# Designing a minibinder for the toxin RelE

The target is the addiction module toxin RelE from the Parcubacteria group.

Target sequence: MNWKIDFSASSLKFLKQNNLEEHFIIDKIKLALRKFKGENININLKKLSGEWEGFYRIRSGRMRIIIEFQFRKNRAHIEEIDWRGNVYK

Starting minibinder: MTTLERYGLMSNEELAEKFSKYKADALELAKTSENKANLEAAAKYAEEQKTALENGEISHRDGKIALRKVLRIIQRVKAPSIDVNPDQ

A model of the two together, with the target as the first chain:
Amino acid sequence: MNWKIDFSASSLKFLKQNNLEEHFIIDKIKLALRKFKGENININLKKLSGEWEGFYRIRSGRMRIIIEFQFRKNRAHIEEIDWRGNVYK
Amino acid sequence: MTTLERYGLMSNEELAEKFSKYKADALELAKTSENKANLEAAAKYAEEQKTALENGEISHRDGKIALRKVLRIIQRVKAPSIDVNPDQ
């Protein structure tokens, strides 16, 4: 079953600035989707709450990825990618 | 900084200005896009939410969520999604 994945402008900028391709992120999304189907997948995945309902966070090394999953539509939106520990002031 | 975090720093007046901007962006894209119906619906939604926000009918929190929804429709037209088979 196919999913549609789209990236925010800031996430695409992050990938370009760090010489990372979209498939690097897509591979992590695939692991998350398999885990949602009940497979035993070792991925640091956390469901967010409050105004972030429907969003999840994946941590991979020092990277943090914020993703909105729309399971009814088989769509995932990459909201933000950054390095862990960044603080916006 | 995520879109919702950026919007959280804005006043209701600034959010209303963004609603107007995104309405205009959506209508301009609709002139030449296969997604005309979706873009026109987004523009209508943006105007309705702007008015609701200005009238105090929705909160600042709900206003920024609505604004993000409008932005996502515009972004999706400009940068179409990638089809992925999660089992491959």

Every structure and binding effect described here is a computational prediction, not a measurement.

## Helices 4 and 2, and the tail

R68K, in the binder's helix 4, is predicted to weaken binding. Neither this variant nor its parent, the starting design, docks with any confidence, so there are no reliable contacts to explain the difference.

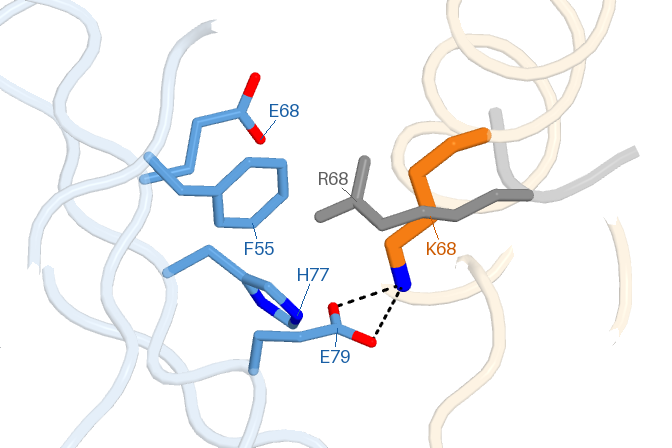
R68K near target F55, E68, H77 and E79, with the old side chain in gray, the new one in orange and the target's residues in blue. Dashes in these pictures mark polar contacts in a single prediction; a bond that most other predictions lack is treated as absent in the text.

P86M leaves predicted binding about the same. It swaps a rigid proline in the binder's tail for a flexible, greasy side chain, but the pose stays uncertain and the parent is kept.

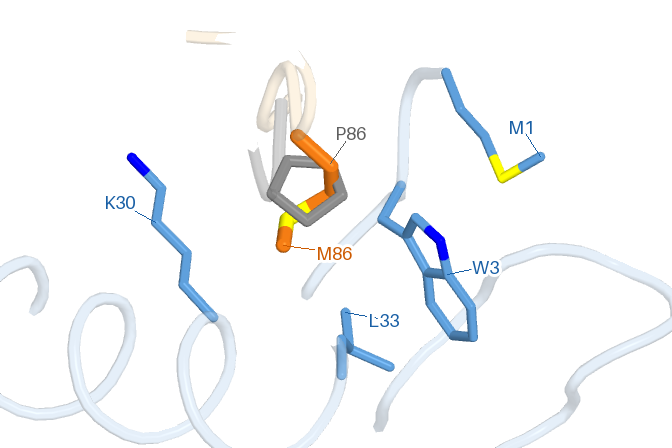
P86M with target M1, W3, K30 and L33.

With D25E, predicted binding is weaker. This lengthens an acidic side chain in helix 2 by one carbon; without a dependable pose, the cause is unclear.

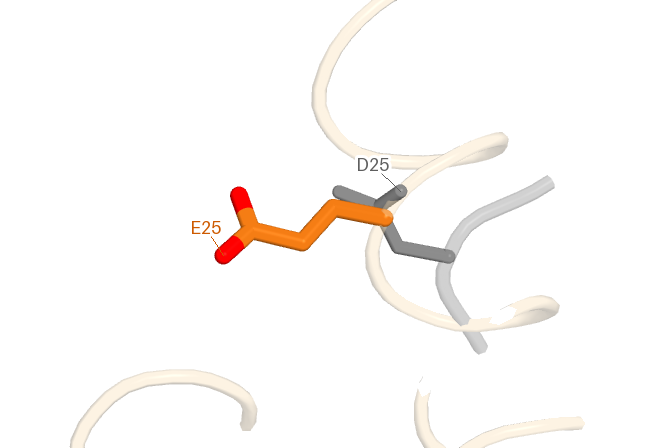
D25E, with no target residue close enough to draw.

## The strand and the tail

S81D makes little difference to predicted binding. A negative charge on the binder's strand does not settle how the proteins meet, and serine stays.

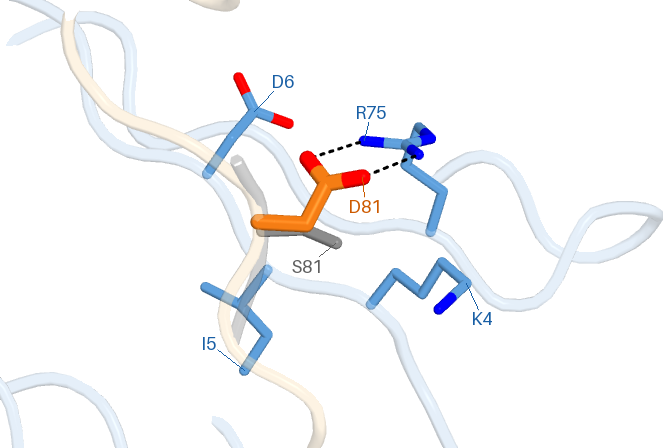
S81D with target K4, I5, D6 and R75.

V84H+P86T is predicted to weaken binding. It makes both a strand position and a tail position more polar, but the docking remains unresolved and neither replacement can be blamed alone.

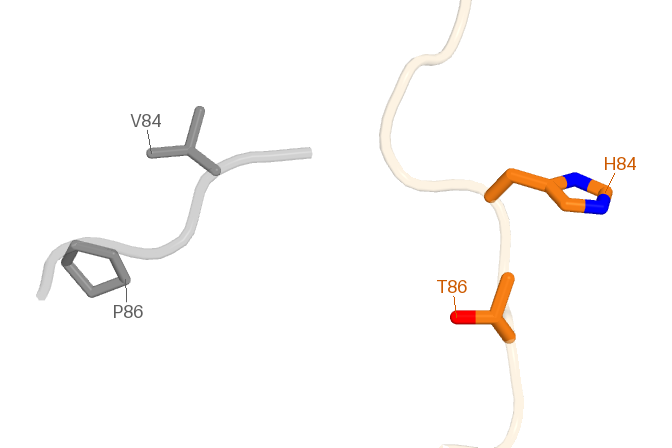
V84H+P86T, with the old binder laid onto the new pose and no target residue near enough to draw.

Predicted binding is essentially unchanged by P86I. Like methionine, a branched hydrophobic residue here yields no trustworthy pose, so the starting design is still the parent.

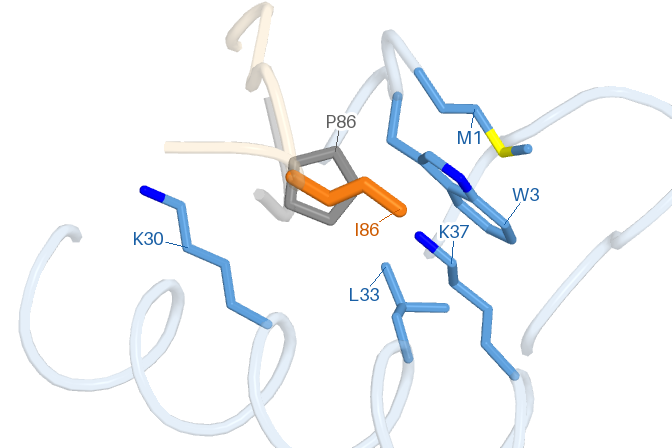
P86I with target M1, W3, K30, L33 and K37.

P80K is predicted to strengthen binding, and a confident pose appears. The binder's K80 forms a backbone hydrogen bond with target F7, rests against target L12 and makes a salt bridge with target E22. Proline lacks the amide hydrogen that strands use to pair, so removing it plausibly lets the binder's strand lie along the target's. Lysine also brings a hydrocarbon stem suited to the leucine and a positive tip suited to the glutamate. This variant becomes the parent.

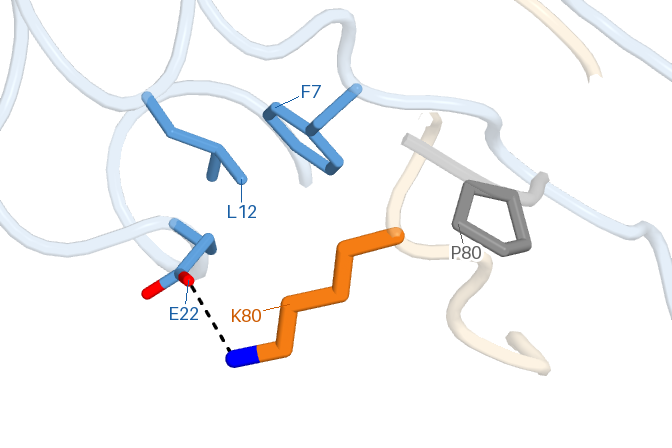
P80K with target F7, L12 and E22, the old binder laid onto the new pose.

I82H gives weaker predicted binding. In the parent, binder I82 pairs its backbone with target I5 and packs against target F7, E22 and I26; with histidine, the pose is uncertain again. Isoleucine favors strands and suits this largely greasy patch, where a polar ring probably fits poorly.

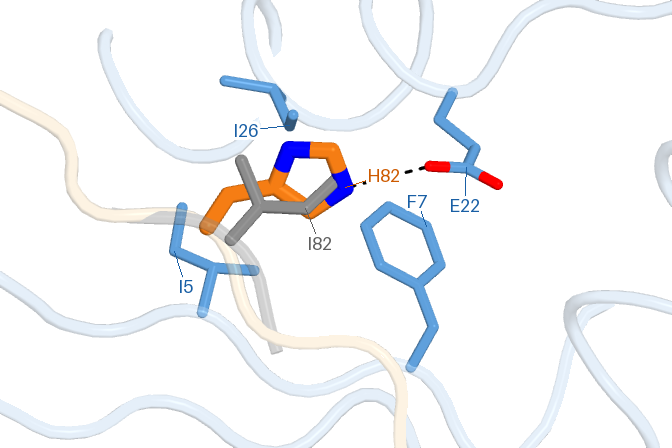
I82H with target I5, F7, E22 and I26.

## Helix 4 and its surroundings

R68Q is predicted to strengthen binding greatly. The old arginine hydrogen-bonds to the backbone of target E51 and lies against target W52 and F55, whereas glutamine keeps only the W52 contact.

The gains come elsewhere. Binder M1 forms a backbone hydrogen bond to target D82, and binder Q75 bonds to the backbone of target A9. Binder R72 gives up a salt bridge with target E68 and packs on target E79. A shorter, neutral residue at 68 may let the surrounding interface settle better. The new parent carries P80K+R68Q.

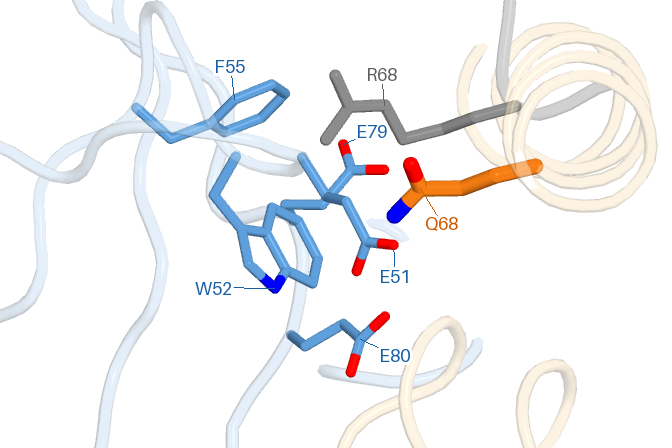
R68Q with target E51, W52, F55, E79 and E80.

Predicted binding is stronger with Y7F+A79G. Binder position 7, in helix 1, has no lasting target contact with either ring. Position 79, in the loop before the strand, only grazes the target: alanine at D6, F7 and S8, glycine at F7, S8, A9 and L12. Nearby, binder Q75 gains a backbone-to-backbone hydrogen bond with target A9. Glycine's flexibility might ease this turn, but the two replacements are not tested separately. Both join the parent.

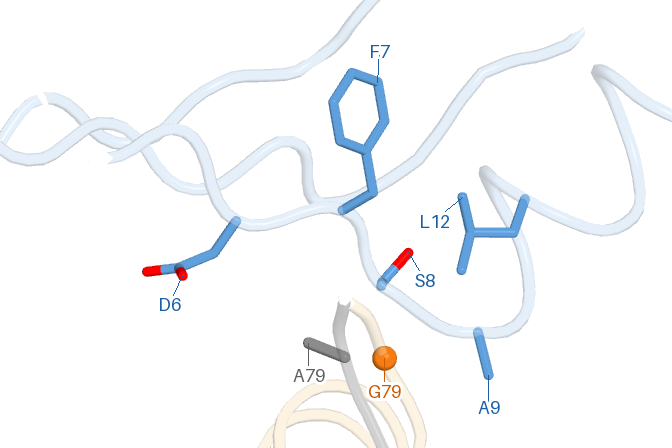
A79G with target D6, F7, S8, A9 and L12.

K64Y is predicted to weaken binding. The binder's lysine forms a salt bridge with target E51, which tyrosine exchanges for a hydrogen bond and packing. Binder Q68 also leaves target W52 and hydrogen-bonds to target E79. The acidic loop residue E51 seems better served by a positive charge than by a neutral ring.

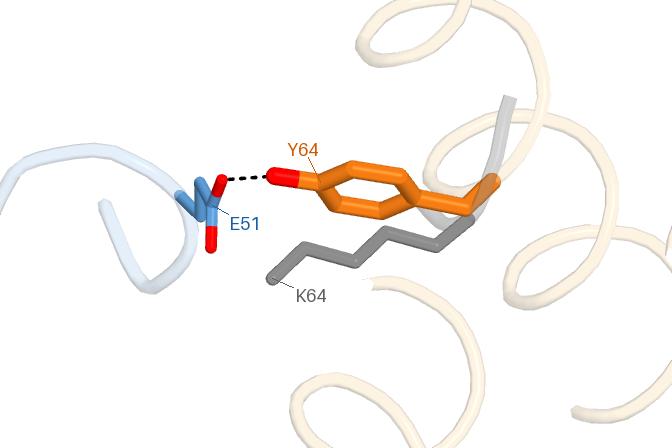
K64Y with target E51.

For Q68Y+K78L, predicted binding is weaker. Binder Y68 still packs on target W52, and L78, like the lysine before it, only brushes target A9. Binder R72, Q75 and R76 gain polar contacts with target E68, S10 and H77, respectively. However, binder M1 loses its bond to target D82, and binder R61 its salt bridge with target E51. The bulkier ring may shift the helix, though K78L could also be responsible.

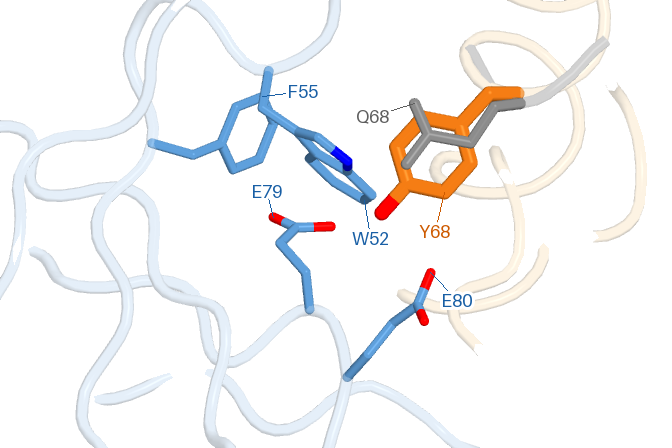
Q68Y with target W52, F55, E79 and E80.

Q68R, which restores the original residue, is predicted to weaken binding. Arginine adds packing on target F55 and a salt bridge with target E79, but its neighbors pay. Binder R72 comes off F55, while regaining target E68. Binder R76 loses its salt bridges with E68 and E79 and ends up near the like-charged target R75. A third arginine on this helix face probably competes with the other two for the same partners, so glutamine stays.

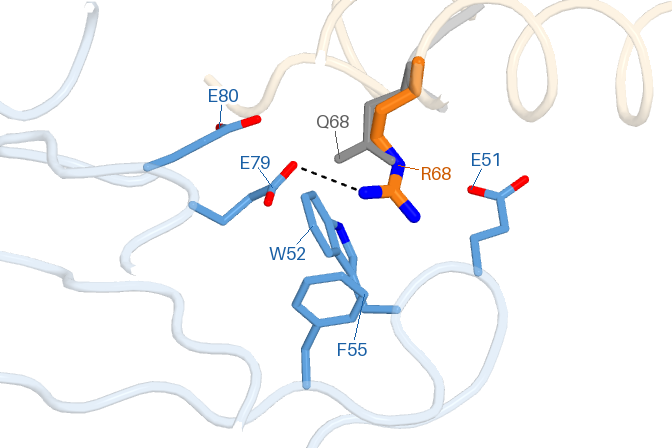
Q68R with target E51, W52, F55, E79 and E80.

Predicted binding weakens with Q75D. Like glutamine, the binder's aspartate keeps hydrogen bonds to the backbone of target A9 and S10. It adds hydrogen bonds to target S8 and S10 and packs against all three residues, while binder K80 gains packing on target E22. These extra contacts do not explain the outcome, though the cost of shielding a charge from water might.

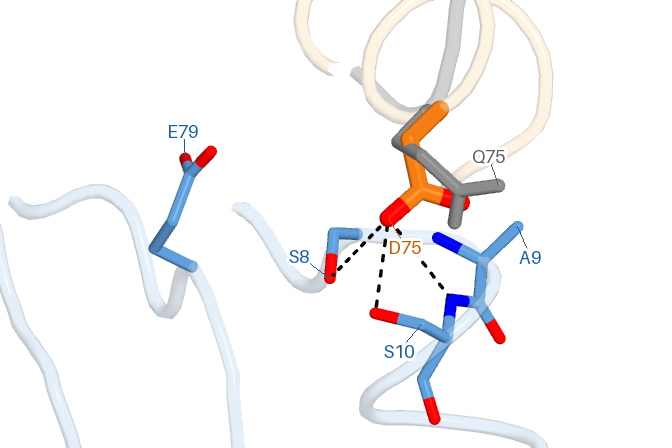
Q75D with target S8, A9, S10 and E79.

## Helix 1, helix 4 and the strand

E5A is predicted to weaken binding sharply. The glutamate in helix 1 forms a salt bridge with target R64, while alanine makes no stable contact. Binder M1 also loses its hydrogen bond to target D82, and binder T3 loses both of its bonds to target E80. This one charge pair appears to hold the binder's whole N-terminus in place.

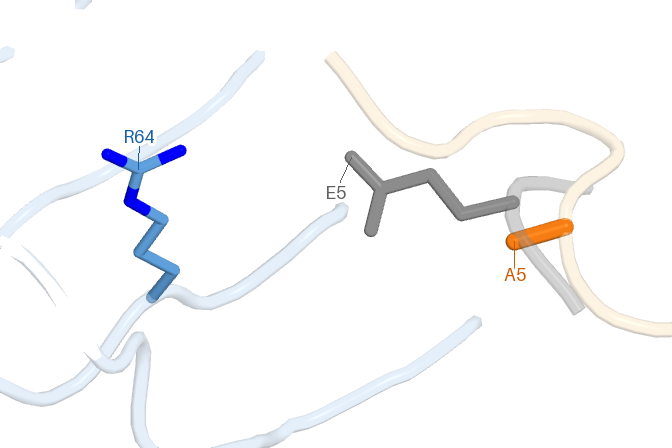
E5A with target R64.

With R72E+S81R, predicted binding is much weaker. Binder R72 packs on target F55 and pairs with target E79; glutamate instead puts a negative charge beside target E68 and E79. Binder S81 packs on target K4 and hydrogen-bonds to target D6; arginine makes a salt bridge with D6 but sits near the positive target K4 and R75.

Binder R76 also approaches target R75, and binder M1, R61 and Q68 lose their contacts with target D82, E51 and W52, respectively. Repulsion at both sites is a likely cause, although the share of each is unknown.

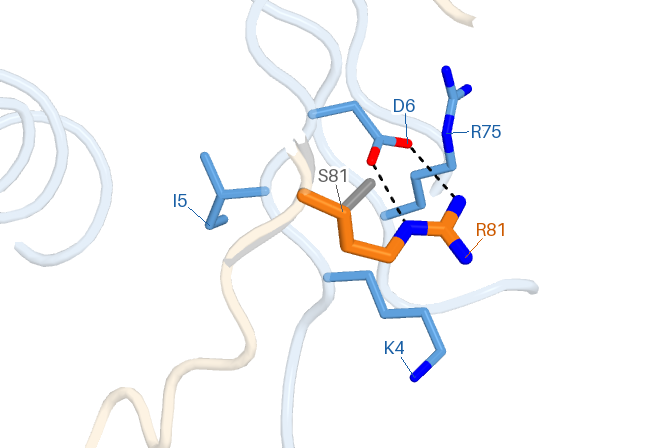
S81R with target K4, I5, D6 and R75.

Q75W+S81I leaves predicted binding about where it was. Binder W75 keeps the backbone-to-backbone bond with target A9 and trades glutamine's other hydrogen bonds for packing on target S10 and E80. Binder I81 packs on target K4 and D6 but cannot make serine's hydrogen bond.

Elsewhere, binder T3 gains packing on target E80 and binder R76 a hydrogen bond to target H77. Against that, binder R61 and R72 lose their salt bridges, and binder E5 nears the like-charged target D82. Gains and losses may cancel, and the parent is retained.

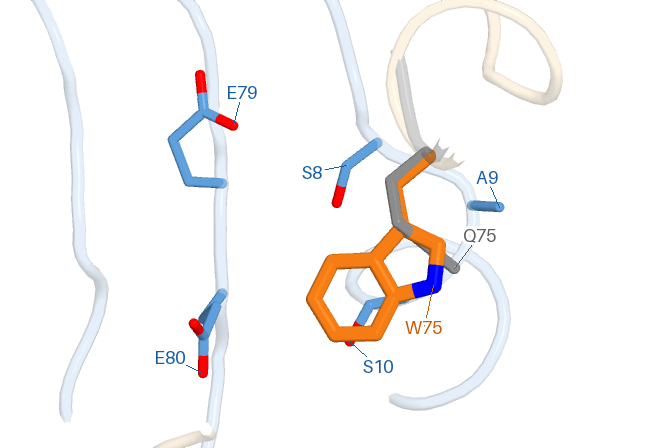
Q75W with target S8, A9, S10, E79 and E80.

## What this target wants

The best design carries Y7F+R68Q+A79G+P80K. It has a confident modelled interface and far stronger predicted binding than the start.

Final minibinder: MTTLERFGLMSNEELAEKFSKYKADALELAKTSENKANLEAAAKYAEEQKTALENGEISHRDGKIALQKVLRIIQRVKGKSIDVNPDQ

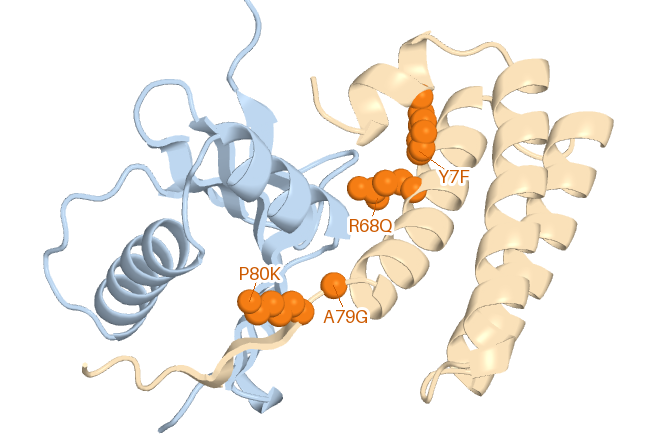
The final complex, with the target in pale blue, the binder in pale orange and side chains that differ from the start as orange spheres.

The predictions favor a binder strand whose positions 80, 82 and 84 pair with the backbone of target F7, I5 and W3. Lysine at 80 reaches target E22, and branched hydrophobic residues at 82 and 84 cover the patch around target I26. Serine at 81 suits the mixed charges of target K4 and D6. Binder D83 and D87 meet target K4 and K37, though neither is varied here.

On helix 4, they favor positive charges facing acids: binder R61 and K64 at target E51, and binder R72 and R76 at the target's E68 and E79 patch. Between these pairs, a modest, neutral glutamine at 68 rests on target W52, and another at 75 bonds to the backbone of target A9 and S10. On helix 1, glutamate at 5 pairs with target R64 and appears to support the N-terminal hydrogen bonds. Binder F7 and G79 are favored as a pair.

The predictions argue against proline at 80, histidine at 82, tyrosine at 64, arginine at 68, aspartate at 75 and alanine at 5, and against placing like charges face to face. Extra contacts at one position are not enough when they cost the neighbors theirs.